# Tuning a helical minibinder against a response regulator

The target is a response regulator from the Bacteroidota/Chlorobiota group, with a CheY-like receiver domain and a winged-helix DNA-binding domain.

Target sequence: MQKANILVVEDDPNLGQILQEYLQVKGYTTRLAVNGLLGLHAFEQESFDLCLLDVMLPQMDGFTLAEKIRARNQQVPIIFLTAKSLKEDTLNGFRLGADDYITKPFSLEELLLRIQAILRRSSSAISATPEGPLQIGRYVFMPQQQELKIEGGESTSLTAKEAALLKMLAERKGQTLDRTEALNAIWHNDSYFNARSMDVYITKLRKLLRQDPRLQILSVRGEGFKLVELDDFV

The starting design is a three-helix minibinder of 75 residues.

Starting sequence: NRYEEKLEMISNFLFELFEDVMESLPKMTLEEFERLYELFKRMLERYGEEIPELRLIFEVLEEVREFFEREERRR

The two are predicted to dock like this:
């Protein structure tokens, strides 16, 4: 019924196209502009319900673009995509001109939730399971926050299904997680395409755990997967 | 470094898009799927060396594409 129209201004055409396709799958109409001047031109030609602006844009930076958009429409919501290296006091100076800021790197789920909050749409699935941190080799995994952090290092955000799968593997460390059990628990059925999707998730989790070479996710032929921690002297 | 951060973002975005495509399959038209399939094909060509999991993602999408083609022939 309502199709919110979103202006996306992002100078990387691959990132921009991925953002555009994601938002379109989620039911939004999107217009992608690859620089600030084209973004302003698009804003002048069409009506938008929200603007998603990268701060670091060629030709016209995102803050300048936002000022020009505000000169034309005081009410349209603006979300900035900002670099983590910007200082808090610099961001404080711009918060009065924007409805929200999202720090790179960010997840598409995080972006979607912020868009929905600004457009007053409710879409959250509420997790009812309280979970404490799990130690996985050198990693600390926080299932409720969907975050994985290596000892002395940076945190990584996980999607809900990634986090659920990692939790099931960690709880059964050293033991086989049954493929059908995982599919039914996380995907709610064990269809062929869900099984193929799970293979992609396993590949992604292997990549996420690479910084501790003692950790491995083994494929157990015909059964499922097993998270193991190897001895150093092997 | 800004390129490595961009690459990480692209990798994570493509994975999240893949999740959403696979969840949306029952409601997705062939035309919608073809558009997304072509996006992933371009991303594999551009980033396949740097984002190795794209190869498995694309293999899964090829299987889905073959499924859609079989369903078209059955009509």
């Amino acid at each position: 019924m309502q199709k919110a129209n979103i202006l996306v201004v992002e100078d990387d055409p691959n990132l921009g196209q991925i953002l555009q396709e994601y938002l379109q799958v989620k039911g939004y109409t999107t217009r992608l502009a690859v620089n600030g001047l084209l973004g302003l031109h698009a804003f002048e030609q069409e009506s938008f319900d929200l603007c998603l602006l990268d701060v670091m844009l060629p030709q016209m930076d995102g803050f300048t673009l936002a000022e020009k958009i505000r000169a034309r429409n005081q009410q349209v919501p603006i979300i900035f995509l900002t670099a983590k290296s910007l200082k808090e006091d610099t961001l404080n100076g711009f918060r009065l001109g924007a409805d929200d800021y999202i720090t790179k790197p960010f997840s598409l789920e995080e972006l979607l939730l912020r868009i929905q909050a600004i457009l007053r749409r409710s879409s959250s699935a509420i997790s009812a399971t309280p979970e404490g941190p799990l130690q996985i080799g050198r990693y600390v995994f926080m299932p409720q926050q969907q975050e994985l952090k290596i000892e002395g290092g940076e945190s990584t955000s996980l999607t809900a299904k990634e986090a659920a799968l990692l939790k099931m593997l960690a709880e059964r460390k050293g033991q086989t997680l049954d493929r059908t059990e995982a599919l039914n628990a996380i995907w709610h059925n064990d269809s062929y395409f869900n099984a193929r999707s799970m293979d992609v998730y396993i590949t992604k989790l292997r990549k996420l755990l690479r910084q501790d070479p003692r950790l491995q996710i083994l494929s157990v032929r015909g059964e499922g997967f097993k998270l193991v921690e190897l001895d150093d002297f092997v | 470094n800004r390129y490595e951060e961009k690459l990480e973002m692209i990798s994570n975005f493509l994975f999240e898009l893949f999740e959403d495509v696979m969840e949306s399959l029952p409601k997705m038209t062939l035309e919608e799927f073809e558009r997304l399939y072509e996006l992933f094909k371009r991303m594999l060509e551009r980033y396949g060396e740097e984002i190795p999991e794209l190869r498995l993602i694309f293999e899964v999408l090829e299987e889905v594409r073959e499924f859609f083609e079989r369903e078209e022939r059955r009509r």

Binder helices 1 and 2 lie against the target helix spanning N14 to K26, and helix 1 also meets the target's K104 to E109 stretch. Binder helices 1 and 3 make further contacts in the DNA-binding domain, around target F193 and V200.

All structures and outcomes here are computed, not measured, so the predicted effects on binding may be mistaken. Each round mutates the binder and compares the result with the working design, the best so far.

## Round 1: F13W and E19R

On binder helix 1, F13 packs among target L15, I18, L19, F106, S107 and L108, while E19 hydrogen-bonds to target T159 and Y201. The variant ranks higher and becomes the working design.

W13 keeps most of that packing and adds a hydrogen bond to the target's F106 backbone, while R19 has no steady partner. Tryptophan's ring NH may suit a greasy pocket edged with backbone, though either mutation could be responsible.

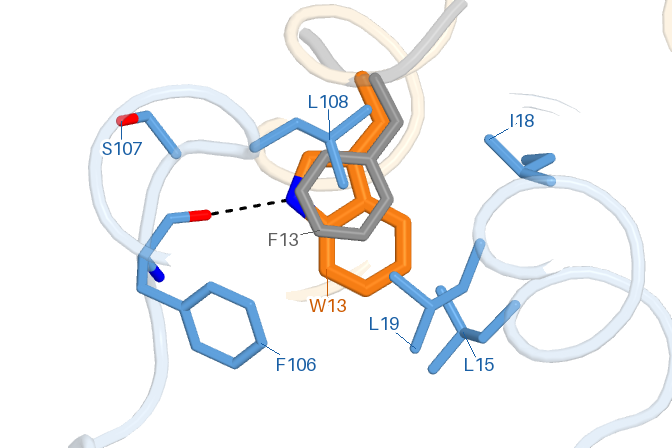
F13W, with the old side chain gray, the new one orange, and target L15, I18, L19, F106, S107 and L108 blue. The close-ups each come from a single predicted structure, whose polar contacts are dashed; only those that persist from model to model count as bonds in the text.

## Round 2: N12E and F67W

Neither N12 on helix 1 nor F67 on helix 3 steadily touches the target in the working design. Predicted binding is reduced, and both mutations are dropped. The variant cannot be placed with confidence, so contacts offer no explanation.

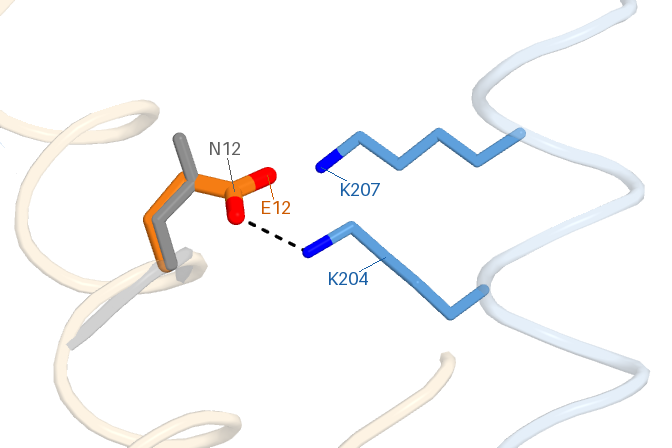
N12E with target K204 and K207.

## Round 3: K6Y and R46E

Binder K6 forms a salt bridge with target D12, and R46 on helix 2 grazes target N14. Predicted binding is improved, so both mutations stay.

Y6 hydrogen-bonds to target D12 and packs against it and L15, while E46 hydrogen-bonds to target N14. Tyrosine plausibly serves the acid with its hydroxyl and the leucine with its ring, but its share of the gain is unknown.

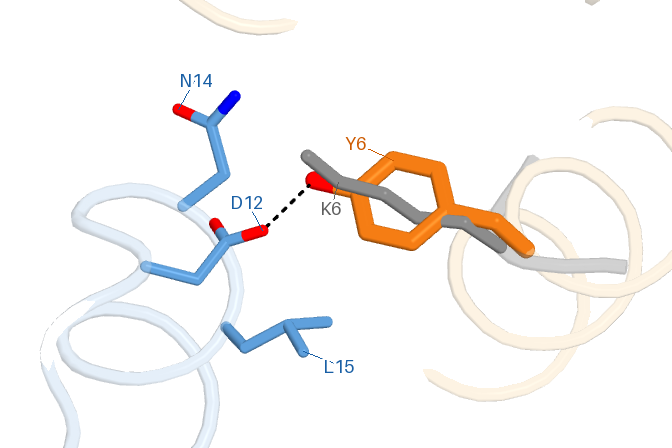
K6Y with target D12, N14 and L15.

## Round 4: W13M and E16N

Binder W13 fills the hydrophobic pocket, and E16 hydrogen-bonds to the backbone of target L108 and E109. This pair ranks lower and is discarded.

M13 loses target L19 and the bond to F106, and N16 only brushes the target. Giving up backbone hydrogen bonds at both positions is a likely cost.

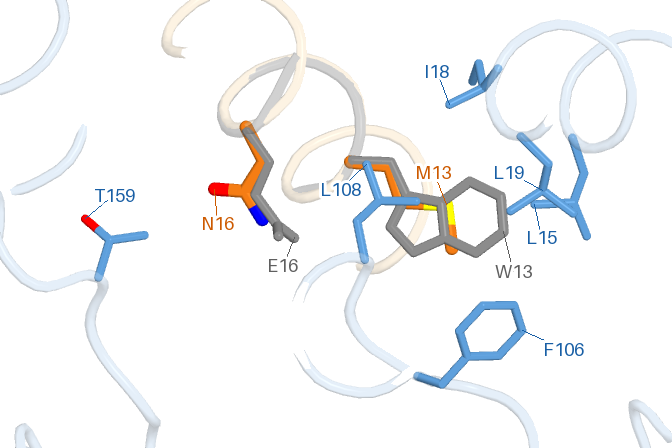
W13M and E16N with target L15, I18, L19, F106, L108 and T159, the old binder overlaid on the new pose.

## Round 5: E16D and L39Y

Binder E16 grips the target backbone at L108 and E109, and L39 on helix 2 packs against target I18 and E21. With predicted binding reduced, the working design stands.

The binder shifts, and neither new residue holds a steady contact. Aspartate may be too short to reach the backbone, and tyrosine may fit poorly against the helix.

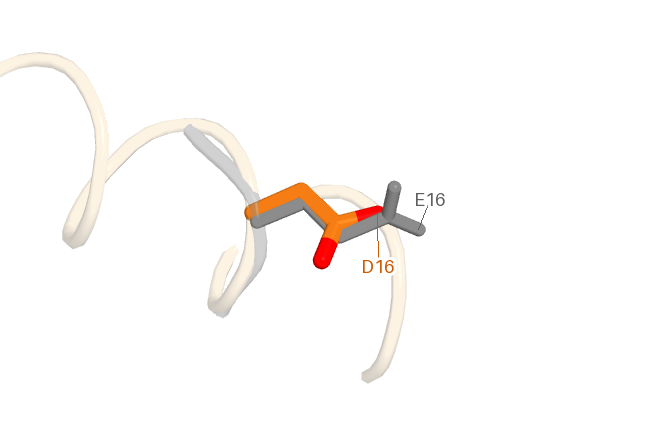
E16D, the old binder overlaid on the new pose, with no target residue close enough to draw.

## Round 6: L39Q and Y47M

Binder L39 rests on target I18 and E21, while Y47 hydrogen-bonds to target N14. The variant ranks far lower and is rejected. No reliable pose emerges, though losing both a hydrophobic contact and a hydroxyl could loosen helix 2.

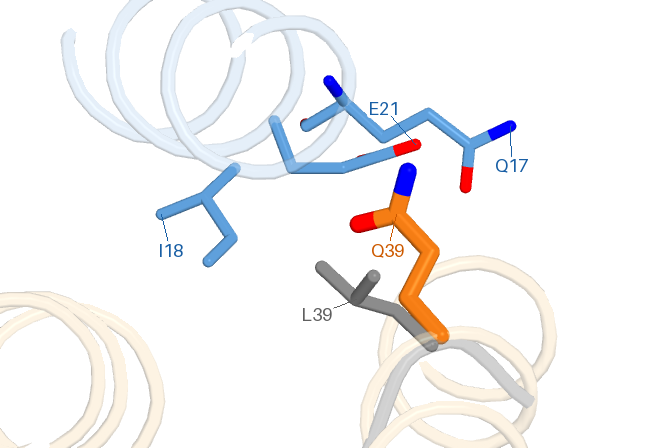
L39Q overlaid on the earlier pose, with target Q17, I18 and E21.

## Round 7: R35Y, L36M and L39T

Binder R35 forms a salt bridge with target E21, L36 packs against target E21 and V25, and L39 against I18 and E21. Predicted binding is sharply reduced, and none is kept. The pose is uncertain, perhaps because every one of these residues helped hold target E21.

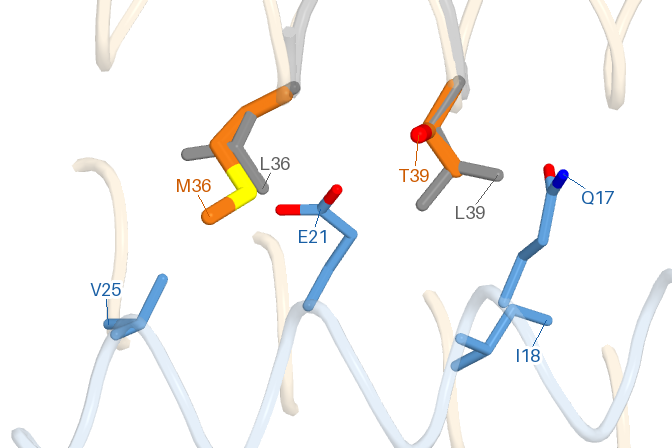
L39T and L36M overlaid on the earlier pose, with target Q17, I18, E21 and V25.

## Round 8: M9Y and L36R

Binder M9 touches target L15, K104 and P105, and L36 lies on target E21 and V25. The result ranks much lower and is set aside.

Y9 adds packing on target F106, and R36 gains a salt bridge with target E21, while binder Y47 loses its packing on N14. These contacts do not explain so large a drop: added contacts need not mean a better design.

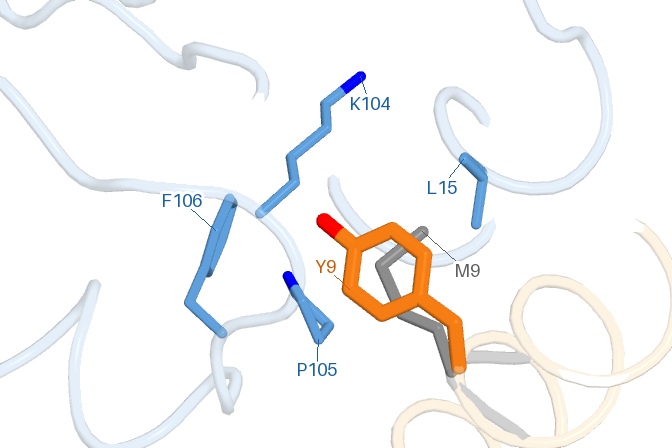
M9Y with target L15, K104, P105 and F106, the old binder overlaid on the new pose.

## Round 9: Y6F and R35I

Binder Y6 hydrogen-bonds to target D12, and R35 pairs with target E21. Predicted binding falls steeply, so the working design is retained. There is no trustworthy pose, but each mutation removes a polar partner for a target acid, a plausible cause.

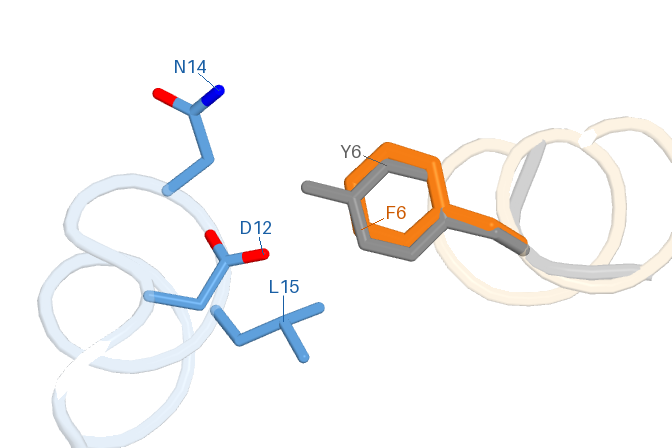
Y6F overlaid on the earlier pose, with target D12, N14 and L15.

## Round 10: M9I, W13H and L39I

Binder M9 and W13 cover target L15 and the K104 to L108 loop region, while L39 meets target I18 and E21. The trio ranks far lower and goes no further.

In a shifted pose, I9 keeps only target P105, H13 loses L15, L19 and the F106 hydrogen bond, and I39 trades I18 for Q17. Poorer coverage of the hydrophobic patch probably contributes.

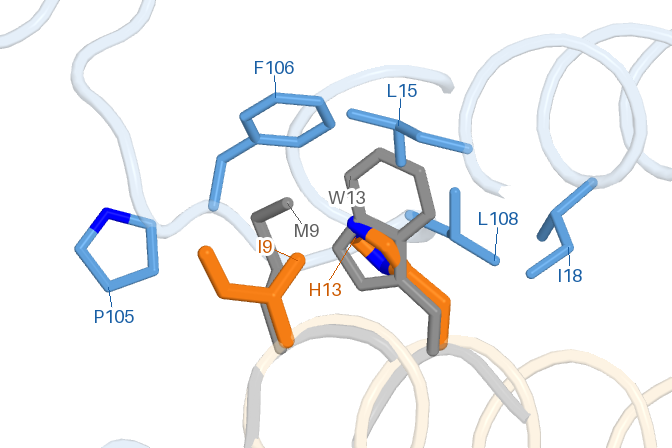
W13H and M9I with target L15, I18, P105, F106 and L108, the old binder overlaid on the new pose.

## Round 11: L14M and S24G

On helix 1, L14 packs against target I18 and S24 skims target V25. Predicted binding is reduced, and both are dropped.

M14 still reaches target I18, G24 has no steady contact, and the pose moves. Glycine may weaken the helix, though the contacts settle little.

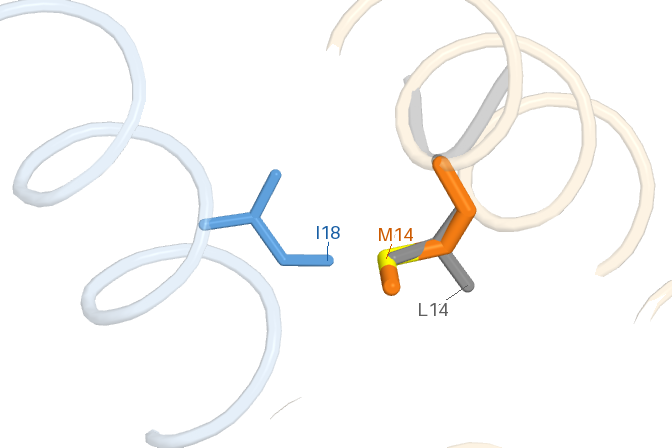
L14M with target I18, the old binder overlaid on the new pose.

## Round 12: D20A and V21I

Binder D20 forms a salt bridge with target K26, and V21 lightly touches target V25. The variant ranks far higher and takes over as the working design.

A20 packs against target Y22 and V25, I21 still only grazes V25, and binder M9 regains target F106. A small nonpolar residue may suit this spot better than a charge that is costly to bury. Isoleucine could also help within the binder.

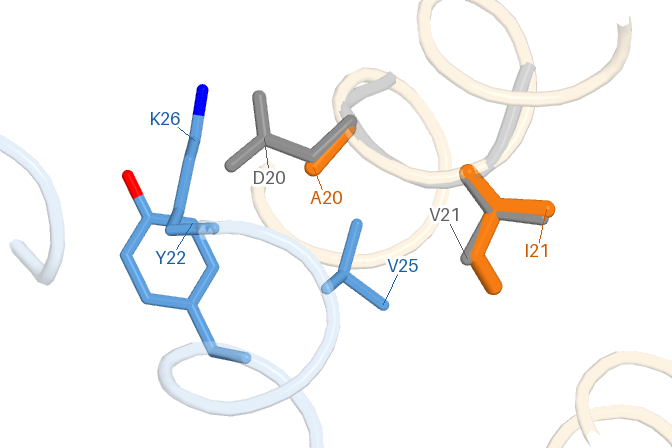
D20A and V21I with target Y22, V25 and K26, the old binder overlaid on the new pose.

## Round 13: I10V, E16P and Y47W

Binder I10 packs on target N14 and L15, E16 bonds to the L108 and E109 backbone, and Y47 bonds to N14. Predicted binding is greatly reduced, and all are discarded.

V10 loses steady contact, P16 packs without hydrogen bonding, and W47 hardly reaches target N14. Proline probably also distorts helix 1.

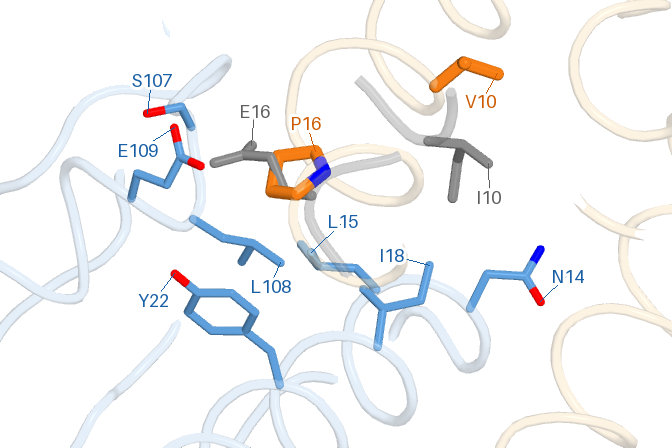
E16P and I10V with target N14, L15, I18, Y22, S107, L108 and E109.

## Round 14: F15K, L30F and E32Q

Binder F15 on helix 1 and L30 and E32 on helix 2 have no steady target contacts. The variant ranks higher, and all three mutations carry forward.

Their replacements have none either, so the interface does not explain the gain. An effect on the binder's own fold or surface is possible.

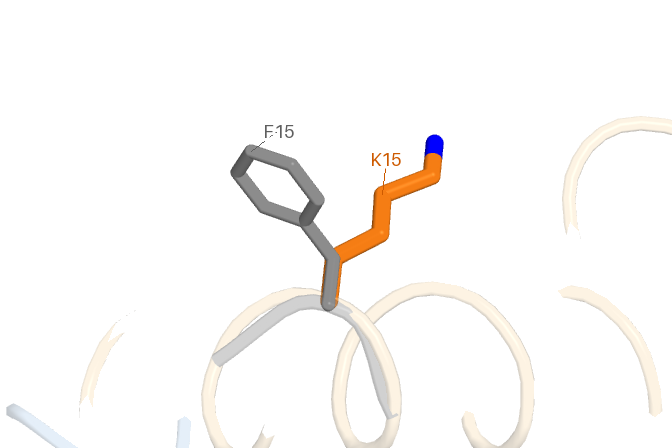
F15K, with no target residue close enough to draw.

## Round 15: R19K and E71R

Binder R19 now forms a salt bridge with target E109, while E71 on helix 3 has no steady partner. Predicted binding is essentially unchanged, and the working design stays.

Neither new residue contacts the target steadily, suggesting that the lost salt bridge matters little.

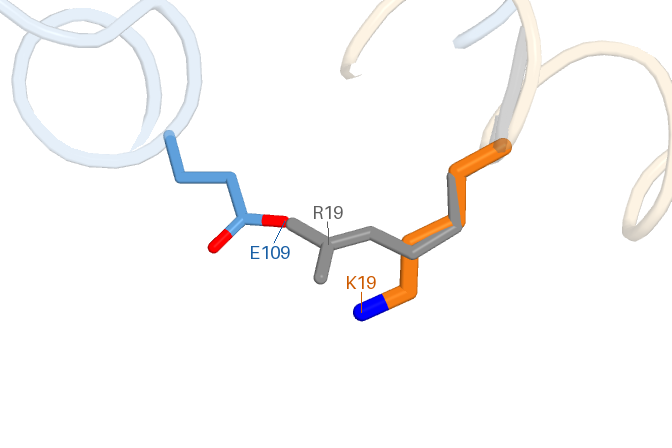
R19K with target E109.

## Round 16: A20K and L39V

Binder A20 sits on target Y22, and L39 on target I18 and E21. The pair ranks lower and is not adopted.

K20 pairs with target E109 in place of binder R19, but lies close to the positive target K26. V39 trades target I18 for Q17. Charge repulsion, the shorter side chain, or both may be responsible.

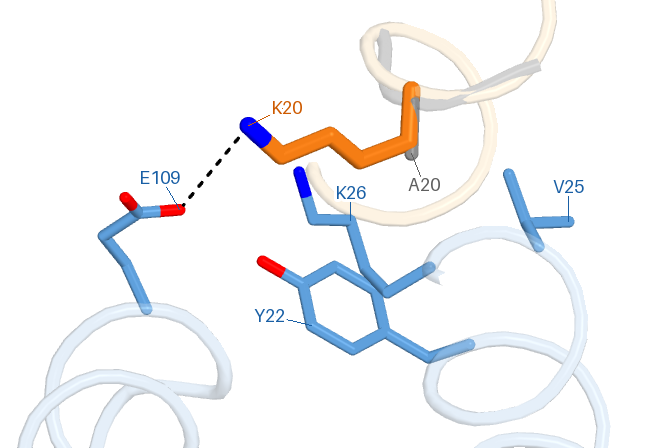
A20K with target Y22, V25, K26 and E109.

## Round 17: L14K, R19K and R35K

Binder L14 packs on target I18, while R19 and R35 pair with target E109 and E21, respectively. Predicted binding is heavily reduced, and the mutations are rejected.

The variant has no dependable pose. R19K was tolerated in round 15, so suspicion falls on placing a charge against target I18 or changing the partner of E21.

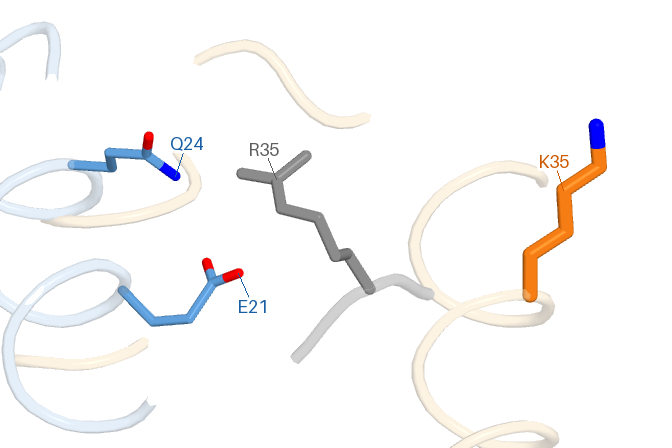
R35K overlaid on the earlier pose, with target E21 and Q24.

## What this target wants

The best design comes from round 14 and carries K6Y, F13W, F15K, E19R, D20A, V21I, L30F, E32Q and R46E. It ranks far higher than the start, with a confidently predicted interface confined to the receiver domain.

Final sequence: NRYEEYLEMISNWLKELFRAIMESLPKMTFEQFERLYELFKRMLEEYGEEIPELRLIFEVLEEVREFFEREERRR

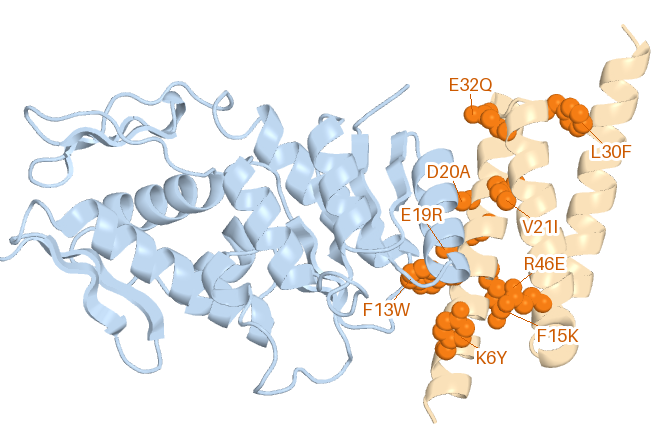
The final complex, target pale blue and binder pale orange, with side chains that differ from the start as orange spheres.

Because mutations came in groups, preferences at single positions remain inferences. The predictions favor a hydrophobic center: binder W13 against target L15, I18, F106 and L108, supported by M9, I10 and L14. Along the target helix, they favor leucines at binder 17, 36 and 39, and a small nonpolar residue at 20 against target Y22.

Around that center, they favor polar groups with enough reach: binder Y6 for target D12, E16 for the L108 and E109 backbone, R35 for E21, and R42, E46 and Y47 for N14.

They argue against smaller residues at binder 13, shortening E16, putting charge at 14 or 20, and introducing proline or glycine into helix 1. Every variant replacing binder L39 or R35 ranks lower, even with conservative substitutions, so the predictions favor leaving both in place.